# Editing an antibody against RnfH

The binder covers a surface of RnfH, from Haemophilus influenzae, made mostly of strands and their adjoining loops, where charged side chains lie among aromatic and small nonpolar ones.

Target sequence: MNQINIEIAYAFPERYYLKSFQVDEGITVQTAITQSGILSQFPEIDLSTNKIGIFSRPIKLTDVLKEGDRIEIYRPLLADPKEIRRKRAAEQAAAKDKEKGA

Starting antibody Fv: VH: QVQLQQSGPRLVRPSQTLSLTCAISGDSIYKDYSWWSWIRQSPSRGLEWLGRTFPYGPGFDDYAVSVKSRITVNPDTSRNQFTLQLNSVTPEDTALYYCARWLFGDDDDGSGFAYWGQGTLVTVSS VL: QSALTQPASVSGSPGQSITISCTGTSSETRRRYGVSWYQQHPDKAPKVLLYEDSKRPSGVSSRFSGSKSGNTASLTISGLQAEDQADYHCSSAGSFGKWVFGGGTKLTVL

Backbone model:
């Protein structure tokens, strides 16, 4: 009935996913992510391990979305910045090789 | 203790690029999924958020509509710092520029822009 | 033209309580993380006083309290002291995380 406007974002080194949706008021974070199809486009996303936030603050998958929220799906942090760069480079190379695009 | 220390020129001519640097000590730029922002202040506009960067990639970078066509905020992870570049400046870009860290924590740990640099007064004039 | 409206100035005497308002459209004041408040003394960076409408970070005096009713958030300073003379800014998440600040309020202590 009532609709709200949200965004879903997932970033990787060379490009990012950012898509706007109109969804029913009362929708949860998890339902919005599932309905978006992002999990099919990016099979590496695992909602049990990826941190998820709204405006740089963590949220729960069961939280209800509000007008103007952006769901932000973060890649896992590494303890060492050098390892973070290596992991991002490897993911970028694998994505290009497999042509999994968004 | 996280500290933010700013550097950059204090006088920039119209049409040039304003470049400022914010050096981070006491923590890594990658730590805790932090967002790193630039905010400026002038008597006529008060505090004005300009943009932010997130070190995992440019897709999370975001900019205020008023400057979006002229601004870039970039992490420099090798030096544990981030930069502001604002192109094609005019005297209306004269302001006190701050870098700031937004904390990313657990449910009850939000505290907004808790860490600020010392500020850099930038004058744009001939 | 800020989406968050604050009075330009307020004043009070030592020992009094004063309140500073921050009024927005329903979307600004109902954003997920509510309204934050910052104190700024001359030539200093802002310091966070309250977040999520009324929560105080460690080290902030209980003389500072916050509330929100409808589209208006309020910062109340009780037991006003000379050191409270400063500028006060409210902020909230704007559209899709583009942070906004109110125009600021100058508090004068007699």
């Amino acid at each position: 009935m009532n609709q709200i406007n949200i965004e879903i974002a997932y970033a990787f080194p060379e490009r990012y996913y950012l898509k706007s949706f109109q969804v029913d008021e009362g929708i949860t974070v998890q339902t919005a992510i599932t309905q978006s199809g992002i999990l099919s486009q990016f099979p590496e996303i695992d909602l049990s391990t990826n941190k998820i936030g709204i405006f740089s603050r963590p949220i729960k998958l069961t939280d209800v979305l509000k007008e103007g929220d952006r769901i932000e799906i973060y890649r896992p942090l590494l303890a060492d910045p050098k390892e973070i760069r290596r992991k991002r480079a490897a993911e970028q190379a694998a994505a290009k090789d497999k042509e999994k695009g968004a | 203790q996280v500290q933010l220390q700013q550097s950059g020129p204090r006088l920039v001519r119209p049409s040039q690029t304003l470049s400022l640097t914010c050096a981070i000590s006491g923590d890594s730029i990658y730590k805790d999924y932090s967002w790193w922002s630039w905010i400026r202040q002038s008597p006529s506009r008060g505090l004005e958020w300009l943009g932010r960067t997130f070190p995992y990639g440019p897709g999370f970078d975001d900019y205020a509509v008023s400057v979006k066509s002229r601004i870039t905020v970039n992490p420099d992870t090798s030096r544990n710092q981030f930069t502001l570049q604002l192109n094609s400046v005019t005297p209306e870009d004269t302001a006190l520029y701050y870098c700031a860290r937004w904390l990313f924590g657990d449910d009850d740990d939000g505290s907004g822009f808790a860490y600020w640099g010392q500020g850099t007064l930038v004058t744009v004039s001939s | 033209q800020s989406a968050l409206t604050q009075p330009a100035s307020v004043s009070g005497s030592p020992g009094q309580s004063i309140t500073i308002s921050c009024t927005g459209t329903s979307s600004e004041t109902r954003r997920r993380y509510g309204v934050s408040w910052y104190q700024q003394h001359p030539d200093k960076a802002p310091k966070v006083l309250l977040y999520e409408d009324s929560k105080r970070p460690s080290g902030v005096s209980s003389r500072f309290s916050g509330s929100k009713s409808g589209n208006t958030a309020s910062l109340t300073i009780s037991g006003l002291q000379a050191e409270d003379q400063a500028d006060y800014h409210c902020s909230s998440a704007g559209s899709f995380g583009k942070w906004v600040f109110g125009g600021g309020t100058k508090l004068t202590v007699l």

Nothing here is measured: structures and outcomes alike are computed predictions. Numbering runs sequentially along each chain, not by an antibody scheme. Binder residues are marked heavy or light, and all others belong to the target. Each mutant is compared with the parent sequence, the best design up to that point.

## Light R31A

Light R31, in CDR-L1, only grazes target E67 and G68. Does light R31A show enhanced predicted affinity over the parent sequence?

Prediction: No, comparable. The pose shifts and alanine still grazes E67, suggesting that the arginine contributes little.

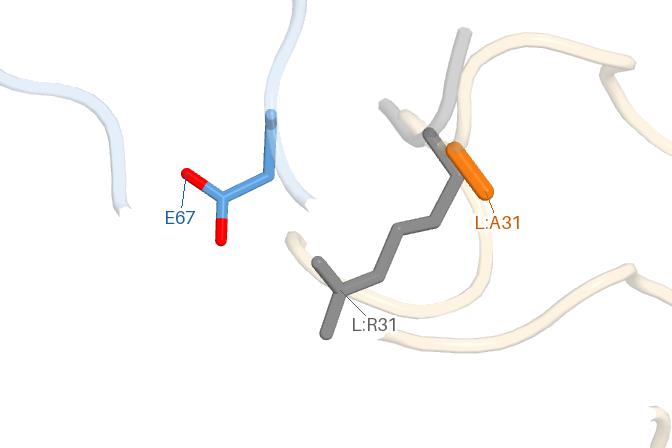
Light R31A near target E67, with the old binder laid onto the new pose, the old side chain gray, the new one orange and the target blue. Here and below, any dashes link polar atoms that lie close in one sampled model; the text counts only contacts that most of the models share.

## Heavy W35H + light A93F

Heavy W35 (CDR-H1) hydrogen-bonds to target S56, and light A93 (CDR-L3) rests against F55. Do these edits weaken the modelled interaction?

Prediction: No, it is essentially unaffected. In a shifted pose, histidine keeps the S56 bond and both new rings meet F55, so the replacements probably do much the same jobs.

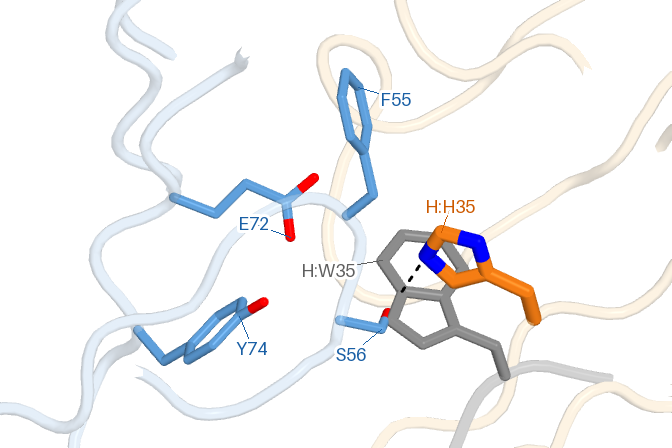
Heavy W35H with target F55, S56, E72 and Y74.

## Heavy F60M

Heavy F60 (CDR-H2) lies across target A9, Y10, A11, E72 and Y74. Would methionine here be worth keeping for predicted binding?

Prediction: Not especially; binding barely changes. The pose moves, but methionine retains all these neighbours except A11. A flexible nonpolar chain apparently substitutes for the ring.

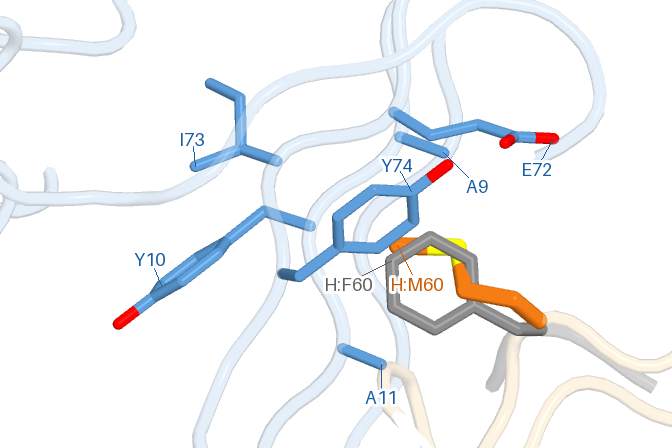
Heavy F60M with target A9, Y10, A11, E72 and Y74.

## Heavy S28H + heavy L103Q

Neither heavy S28 (CDR-H1) nor heavy L103 (CDR-H3) consistently touches the target. Does this mutant show enhanced predicted affinity?

Prediction: No, comparable. Although the pose shifts, neither replacement finds a lasting partner, which may be why the pair is tolerated.

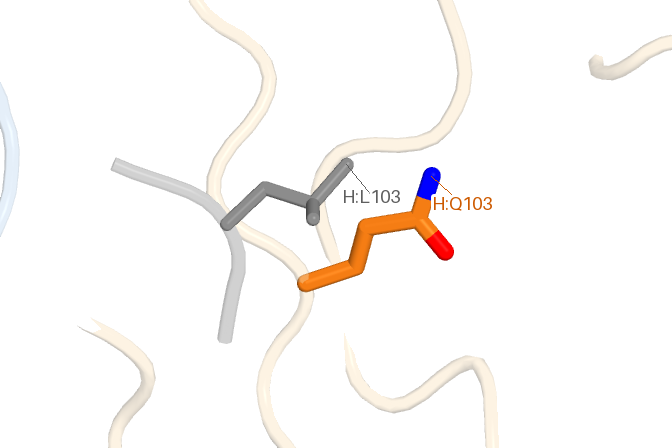
Heavy L103Q, with no target residue close enough to draw.

## Heavy G59I

Heavy G59 (CDR-H2) brushes target A11 and Y16. Does isoleucine here weaken the modelled interaction?

Prediction: No, it is essentially unaffected. Isoleucine settles against A11, Y16 and L18 as the pose adjusts. The nonpolar match looks reasonable, yet the added contact brings no clear gain.

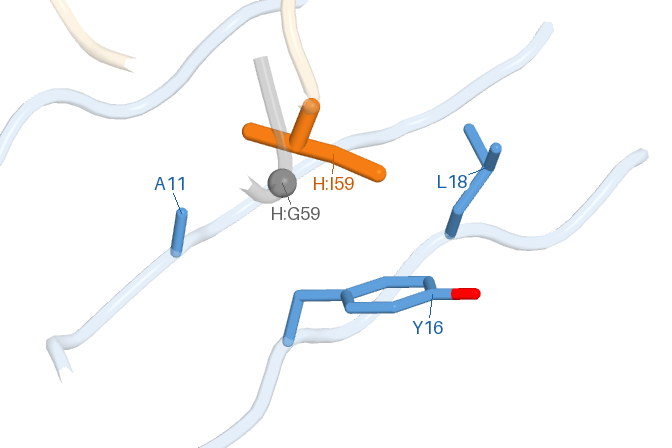
Heavy G59I with target A11, Y16 and L18.

## Heavy Y33G

Heavy Y33 (CDR-H1) leans on target K51 and Y74. Would glycine here be worth keeping for predicted binding?

Prediction: Not especially; binding hardly moves. In a shifted pose, glycine forms a backbone-to-backbone hydrogen bond with S56, perhaps offsetting the loss of the ring.

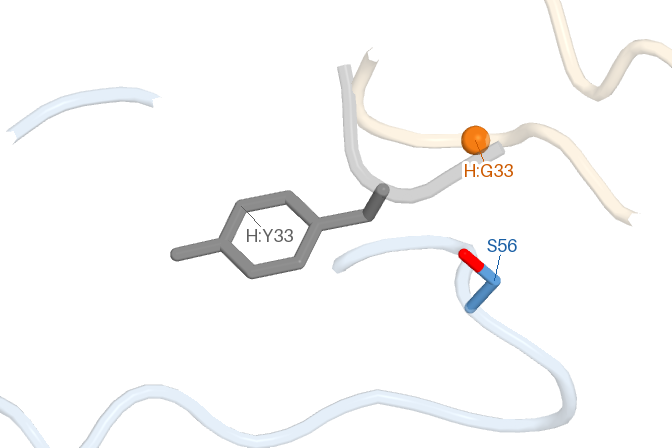
Heavy Y33G near target S56, with the old binder laid onto the new pose.

## Light F96R

Light F96 (CDR-L3) sits against target N5, I6, E7 and G68. Does light F96R show enhanced predicted affinity?

Prediction: Yes, greatly enhanced. Arginine forms a salt bridge with E7, hydrogen-bonds to the G68 backbone and lies against F55. Its charged tip probably suits the carboxylate and backbone better than a phenyl ring, which cannot make these bonds. The gain comes despite the nearby positive charge of R70 and a pose shift that breaks the salt bridge between heavy D62 and R70. Light F96R joins the parent sequence.

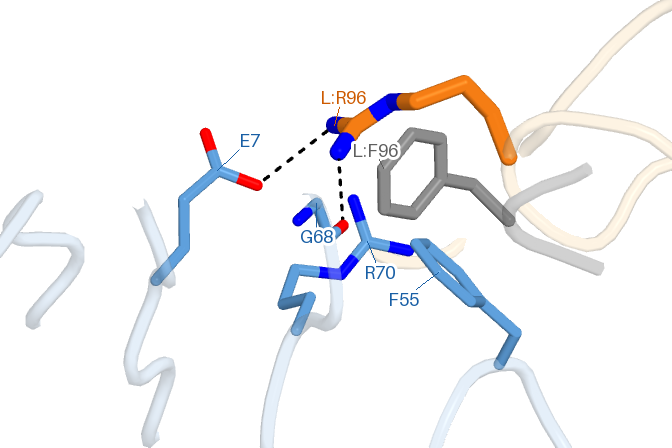
Light F96R with target E7, F55, G68 and R70, the old binder laid onto the new pose.

## Light W99L

Light W99 (CDR-L3) contacts target S56. Does leucine here weaken the modelled interaction?

Prediction: No, it is essentially unaffected. Leucine only skims R57, so the large ring's contact with S56 seems dispensable.

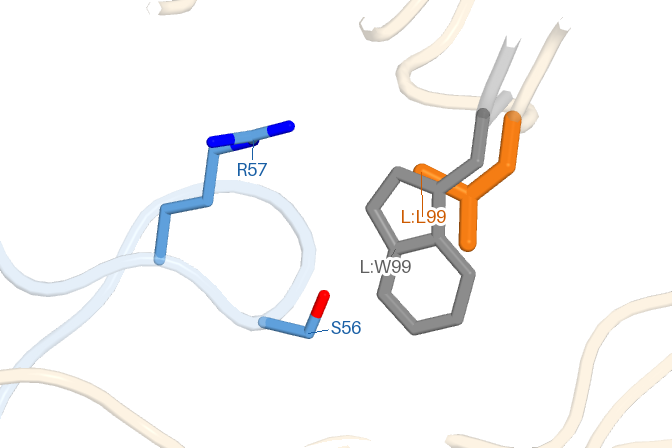
Light W99L with target S56 and R57.

## Light R32N + light R96F

Light R32 (CDR-L1) forms a salt bridge with target D69 and hydrogen-bonds to the V64 backbone, while light R96 engages E7, F55 and G68. Would this pair be worth keeping for predicted binding?

Prediction: No, binding declines sharply. The pose shifts, asparagine has no stable partner, and phenylalanine merely grazes F55. Both salt bridges vanish together, so this mutant alone cannot say which matters.

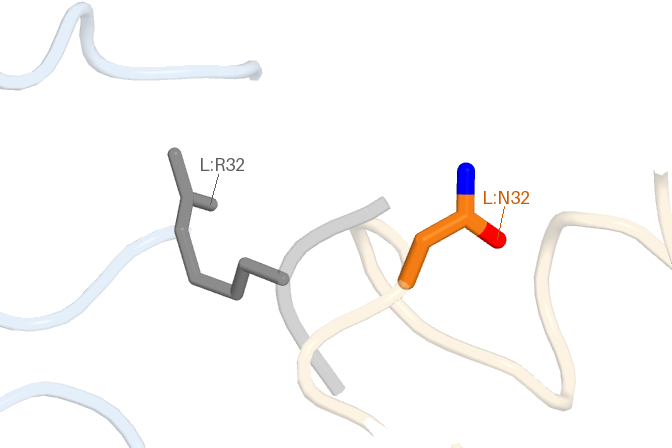
Light R32N, with the old binder laid onto the new pose and no target residue near enough to draw.

## Heavy W35L + light R32F

Heavy W35 hydrogen-bonds to target S56 and touches Y74; light R32 bonds with V64 and D69. Does this mutant show enhanced predicted affinity?

Prediction: No, greatly diminished. Leucine still touches S56 but loses the hydrogen bond and Y74, while phenylalanine finds no steady partner. The pose shifts, and heavy Y56 loses contacts with P76 and L77. Either edit could be responsible.

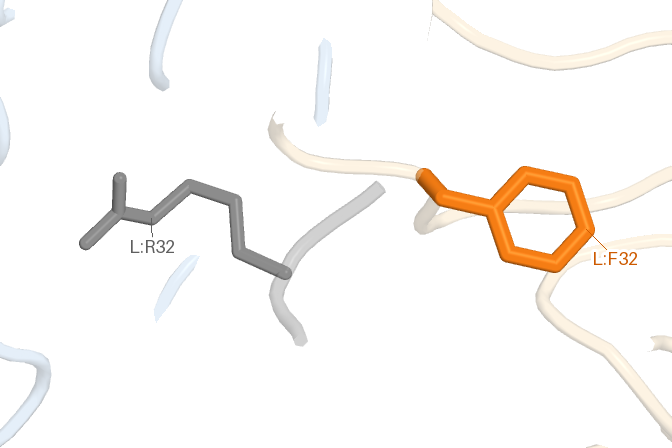
Light R32F, with the old binder laid onto the new pose and no target residue in drawing range.

## Light R32N

Light R32, the partner of target V64 and D69, now changes alone. Does asparagine here weaken the modelled interaction?

Prediction: No, it is essentially unaffected. Both contacts disappear at little cost. This points to light R96F as the main cause of the decline when the two edits are combined: salt bridges are not all equally valuable.

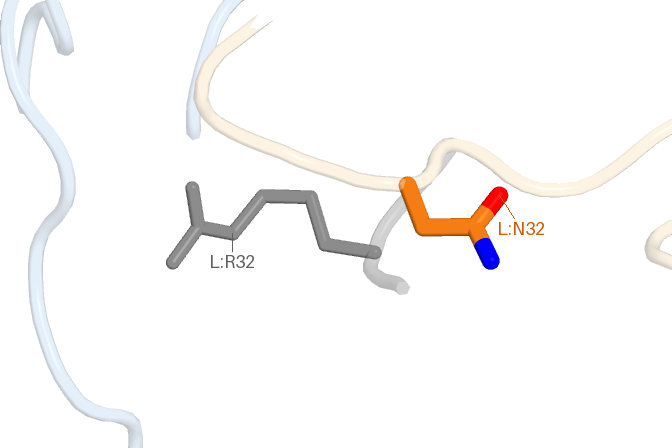
Light R32N, with the old binder overlaid on the new pose and no target residue close enough to show.

## Heavy L103E

Heavy L103 has no lasting target contact. Would glutamate here be worth keeping for predicted binding?

Prediction: No, binding declines. Glutamate also lacks a partner, but the pose shifts and hydrogen bonds to S56 and P76 are lost elsewhere. Since neutral glutamine is tolerated here in an earlier pair, the charge may disturb CDR-H3 indirectly.

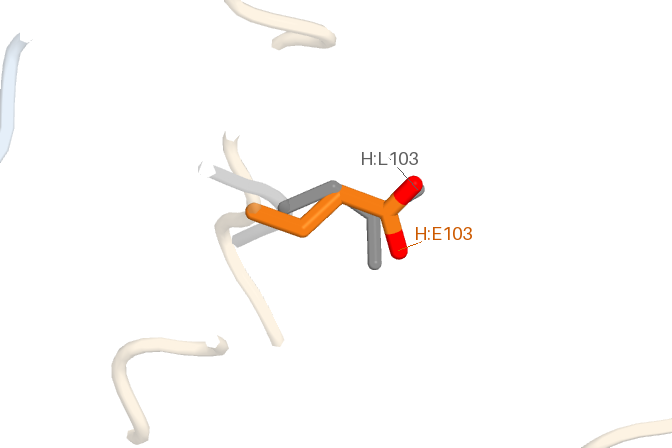
Heavy L103E, with no target residue near enough to draw.

## Heavy Y30D + heavy F60M

Heavy Y30 (CDR-H1) hydrogen-bonds to target R75, and heavy F60 covers A9, A11, E72 and Y74. Does this mutant show enhanced predicted affinity?

Prediction: Yes, slightly enhanced. In a shifted pose, aspartate only brushes R75, while methionine touches A9, R70 and E72 and hydrogen-bonds to R70 through its own backbone. That bond may help, but heavy F60M alone is neutral in the starting design, so neither edit can claim the gain. Both join the parent sequence.

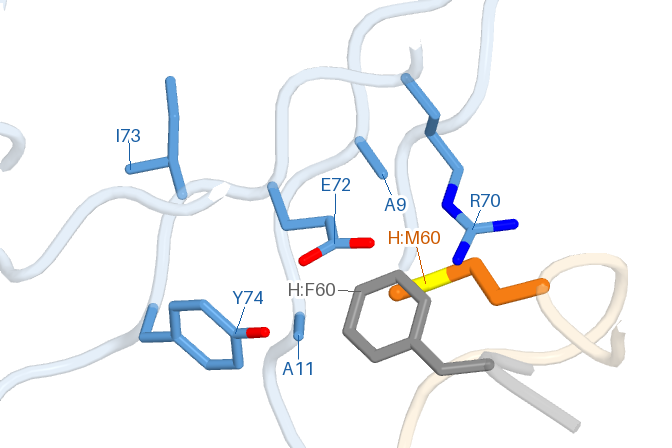
Heavy F60M with target A9, A11, R70, E72 and Y74.

## Heavy K31L + heavy D32L

Heavy K31 and heavy D32 (CDR-H1) each make glancing contact with target L77. Do leucines at both positions weaken the modelled interaction?

Prediction: Yes, they weaken it. Heavy L32 meets R75 and L77, heavy L31 has no stable contact, and heavy M60 loses A9. This loop edge may prefer polar residues, though the contacts give no clear explanation.

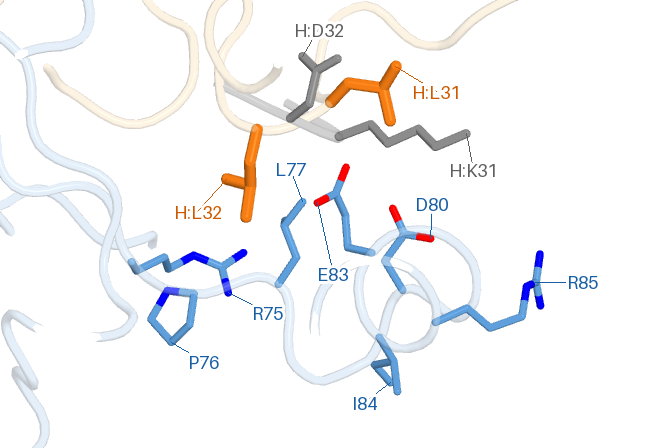
Heavy K31L + heavy D32L with target R75, P76, L77 and nearby residues.

## Heavy D109E

Heavy D109 (CDR-H3) makes no consistent contact with the target. Would glutamate here be worth keeping for predicted binding?

Prediction: No, binding declines steeply. Glutamate makes no consistent contact either, while heavy M60 loses its hold on R70. The contacts do not explain so large an effect; the longer side chain might alter the loop's shape.

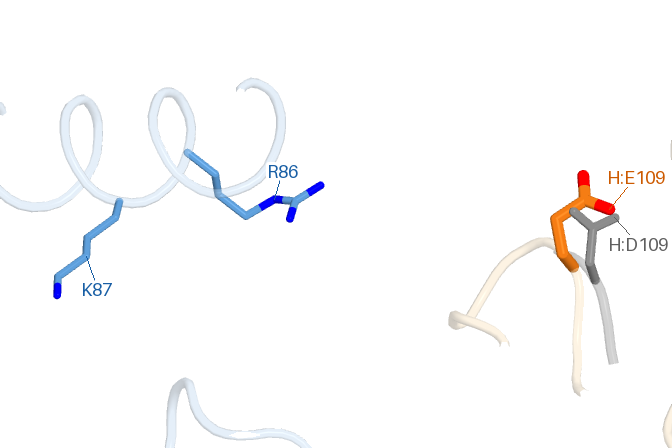
Heavy D109E with target R86 and K87.

## Heavy F104W + light R96F

Heavy F104 (CDR-H3) nestles among target G53, S56, R57, P58 and Y74; light R96 engages E7, F55 and G68. Does this mutant show enhanced predicted affinity?

Prediction: No, comparable. Tryptophan keeps the old ring's neighbours and adds K51. With the pose shifted, light F96 lies against N5, I6, E7 and G68 and bonds backbone to backbone with G68. These gains may offset the lost salt bridge, but the edits cannot be separated.

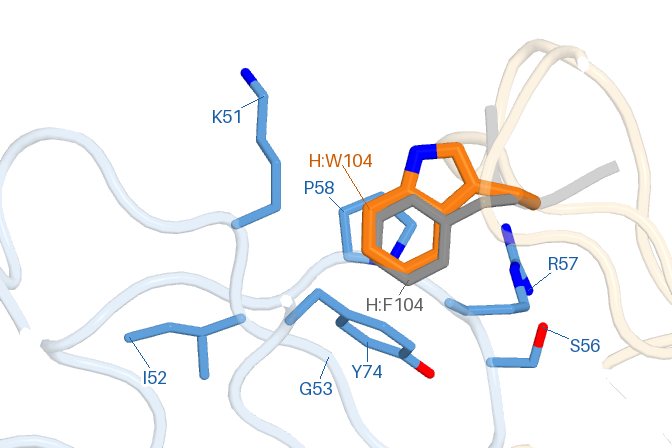
Heavy F104W with target K51, G53, S56, R57, P58 and Y74.

## Light R32I

Light R32 now bonds with target R57, V64 and D69, close to the positive K66. Does isoleucine here weaken the modelled interaction?

Prediction: No, it is essentially unaffected. Isoleucine holds no steady contact, and heavy D106 gains a salt bridge with K51. Light R32 again looks dispensable, casting suspicion on heavy W35L in its earlier pairing with light R32F.

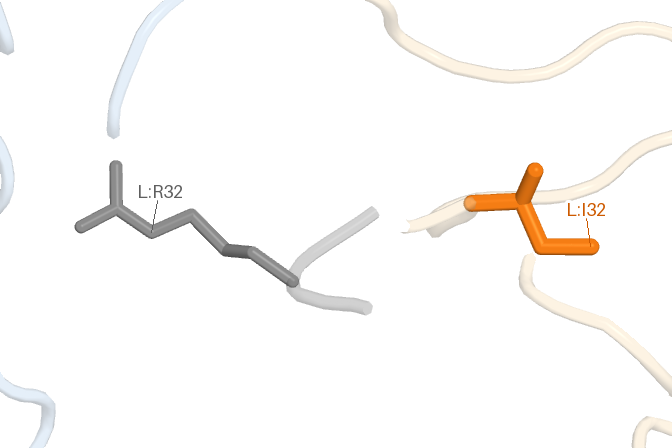
Light R32I, with the old binder laid onto the new pose and no target residue close enough to draw.

## Light W99H

Light W99 now only skims target S56. Would histidine here be worth keeping for predicted binding?

Prediction: Yes, binding improves with it. Histidine touches S56 just as faintly, but heavy Y56 gains contact with A11 and heavy W102 with R57. The benefit is probably indirect, and smaller size alone is an unlikely reason, since leucine is neutral in an earlier parent sequence. Light W99H is carried forward.

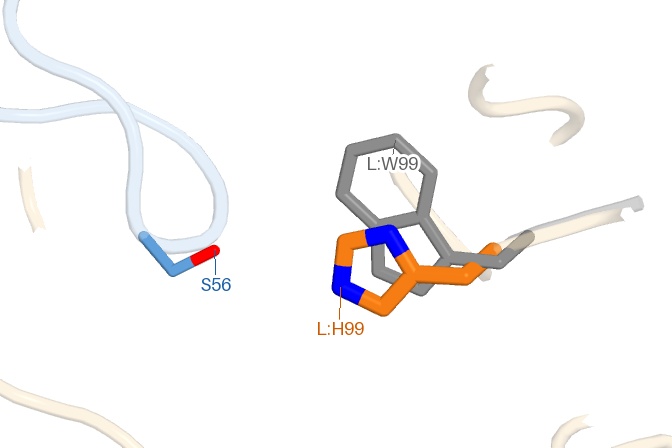
Light W99H with target S56.

## Heavy D30Q + light R96A

Heavy D30 grazes target L77, while light R96 bonds with E7 and G68 and rests on F55. Does this mutant show enhanced predicted affinity?

Prediction: No, greatly diminished. Glutamine still grazes L77, whereas alanine loses both bonds and scarcely reaches F55. Removing the arginine is the likelier cause, though the edits come together.

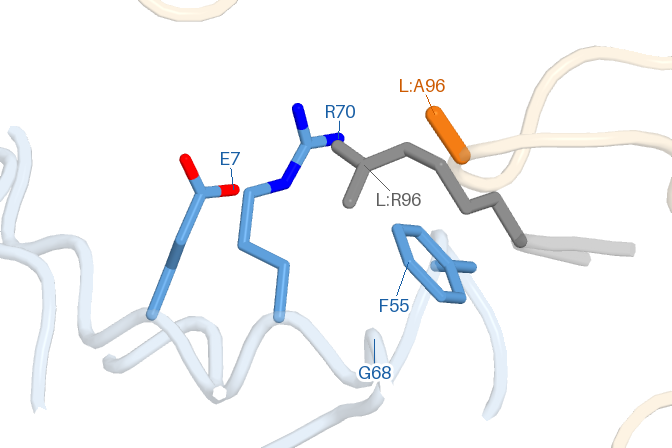
Light R96A with target E7, F55, G68 and R70.

## Heavy Y30D + heavy F60M + light F96R + light W99H

The best design carries these four edits. It is predicted to bind far better than the starting antibody, and its interface is modelled with confidence.

Final sequence: VH: QVQLQQSGPRLVRPSQTLSLTCAISGDSIDKDYSWWSWIRQSPSRGLEWLGRTFPYGPGMDDYAVSVKSRITVNPDTSRNQFTLQLNSVTPEDTALYYCARWLFGDDDDGSGFAYWGQGTLVTVSS VL: QSALTQPASVSGSPGQSITISCTGTSSETRRRYGVSWYQQHPDKAPKVLLYEDSKRPSGVSSRFSGSKSGNTASLTISGLQAEDQADYHCSSAGSRGKHVFGGGTKLTVL

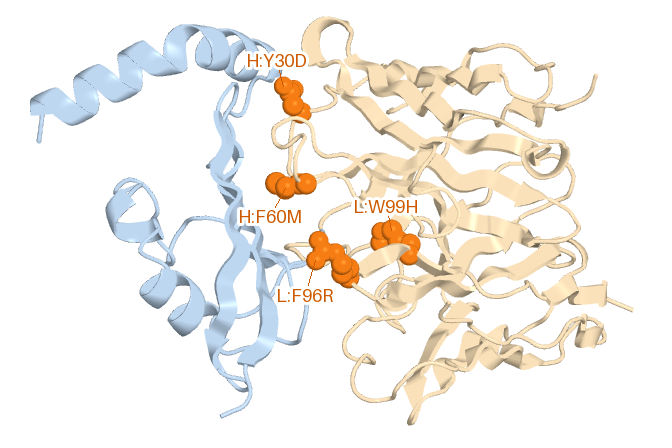
The final complex, with the target pale blue, the binder pale orange and the side chains that differ from the start as orange spheres.

## What RnfH wants from a binder

The predictions most clearly favor arginine at light 96, where one side chain pairs with target E7, bonds to the G68 backbone and rests on F55. Mutants that remove it fare much worse, except when phenylalanine there accompanies heavy F104W.

The favored models cover the S56 to P58 loop and Y74 with aromatic residues, including heavy W35, heavy W102 and heavy F104. At heavy 35, a ring that can hydrogen-bond looks safer than leucine. Heavy 60 accepts nonpolar phenylalanine or methionine against A9, with a slight advantage for methionine combined with heavy D30. Histidine is favored at light 99 despite little direct contact, while light 31 and light 32 can give up their arginines.

The predictions argue against glutamate at heavy 103 or heavy 109, and against paired leucines at heavy 31 and heavy 32. The original residues there have little or no target contact when edited, so lying outside the main interface does not make a position safe to change.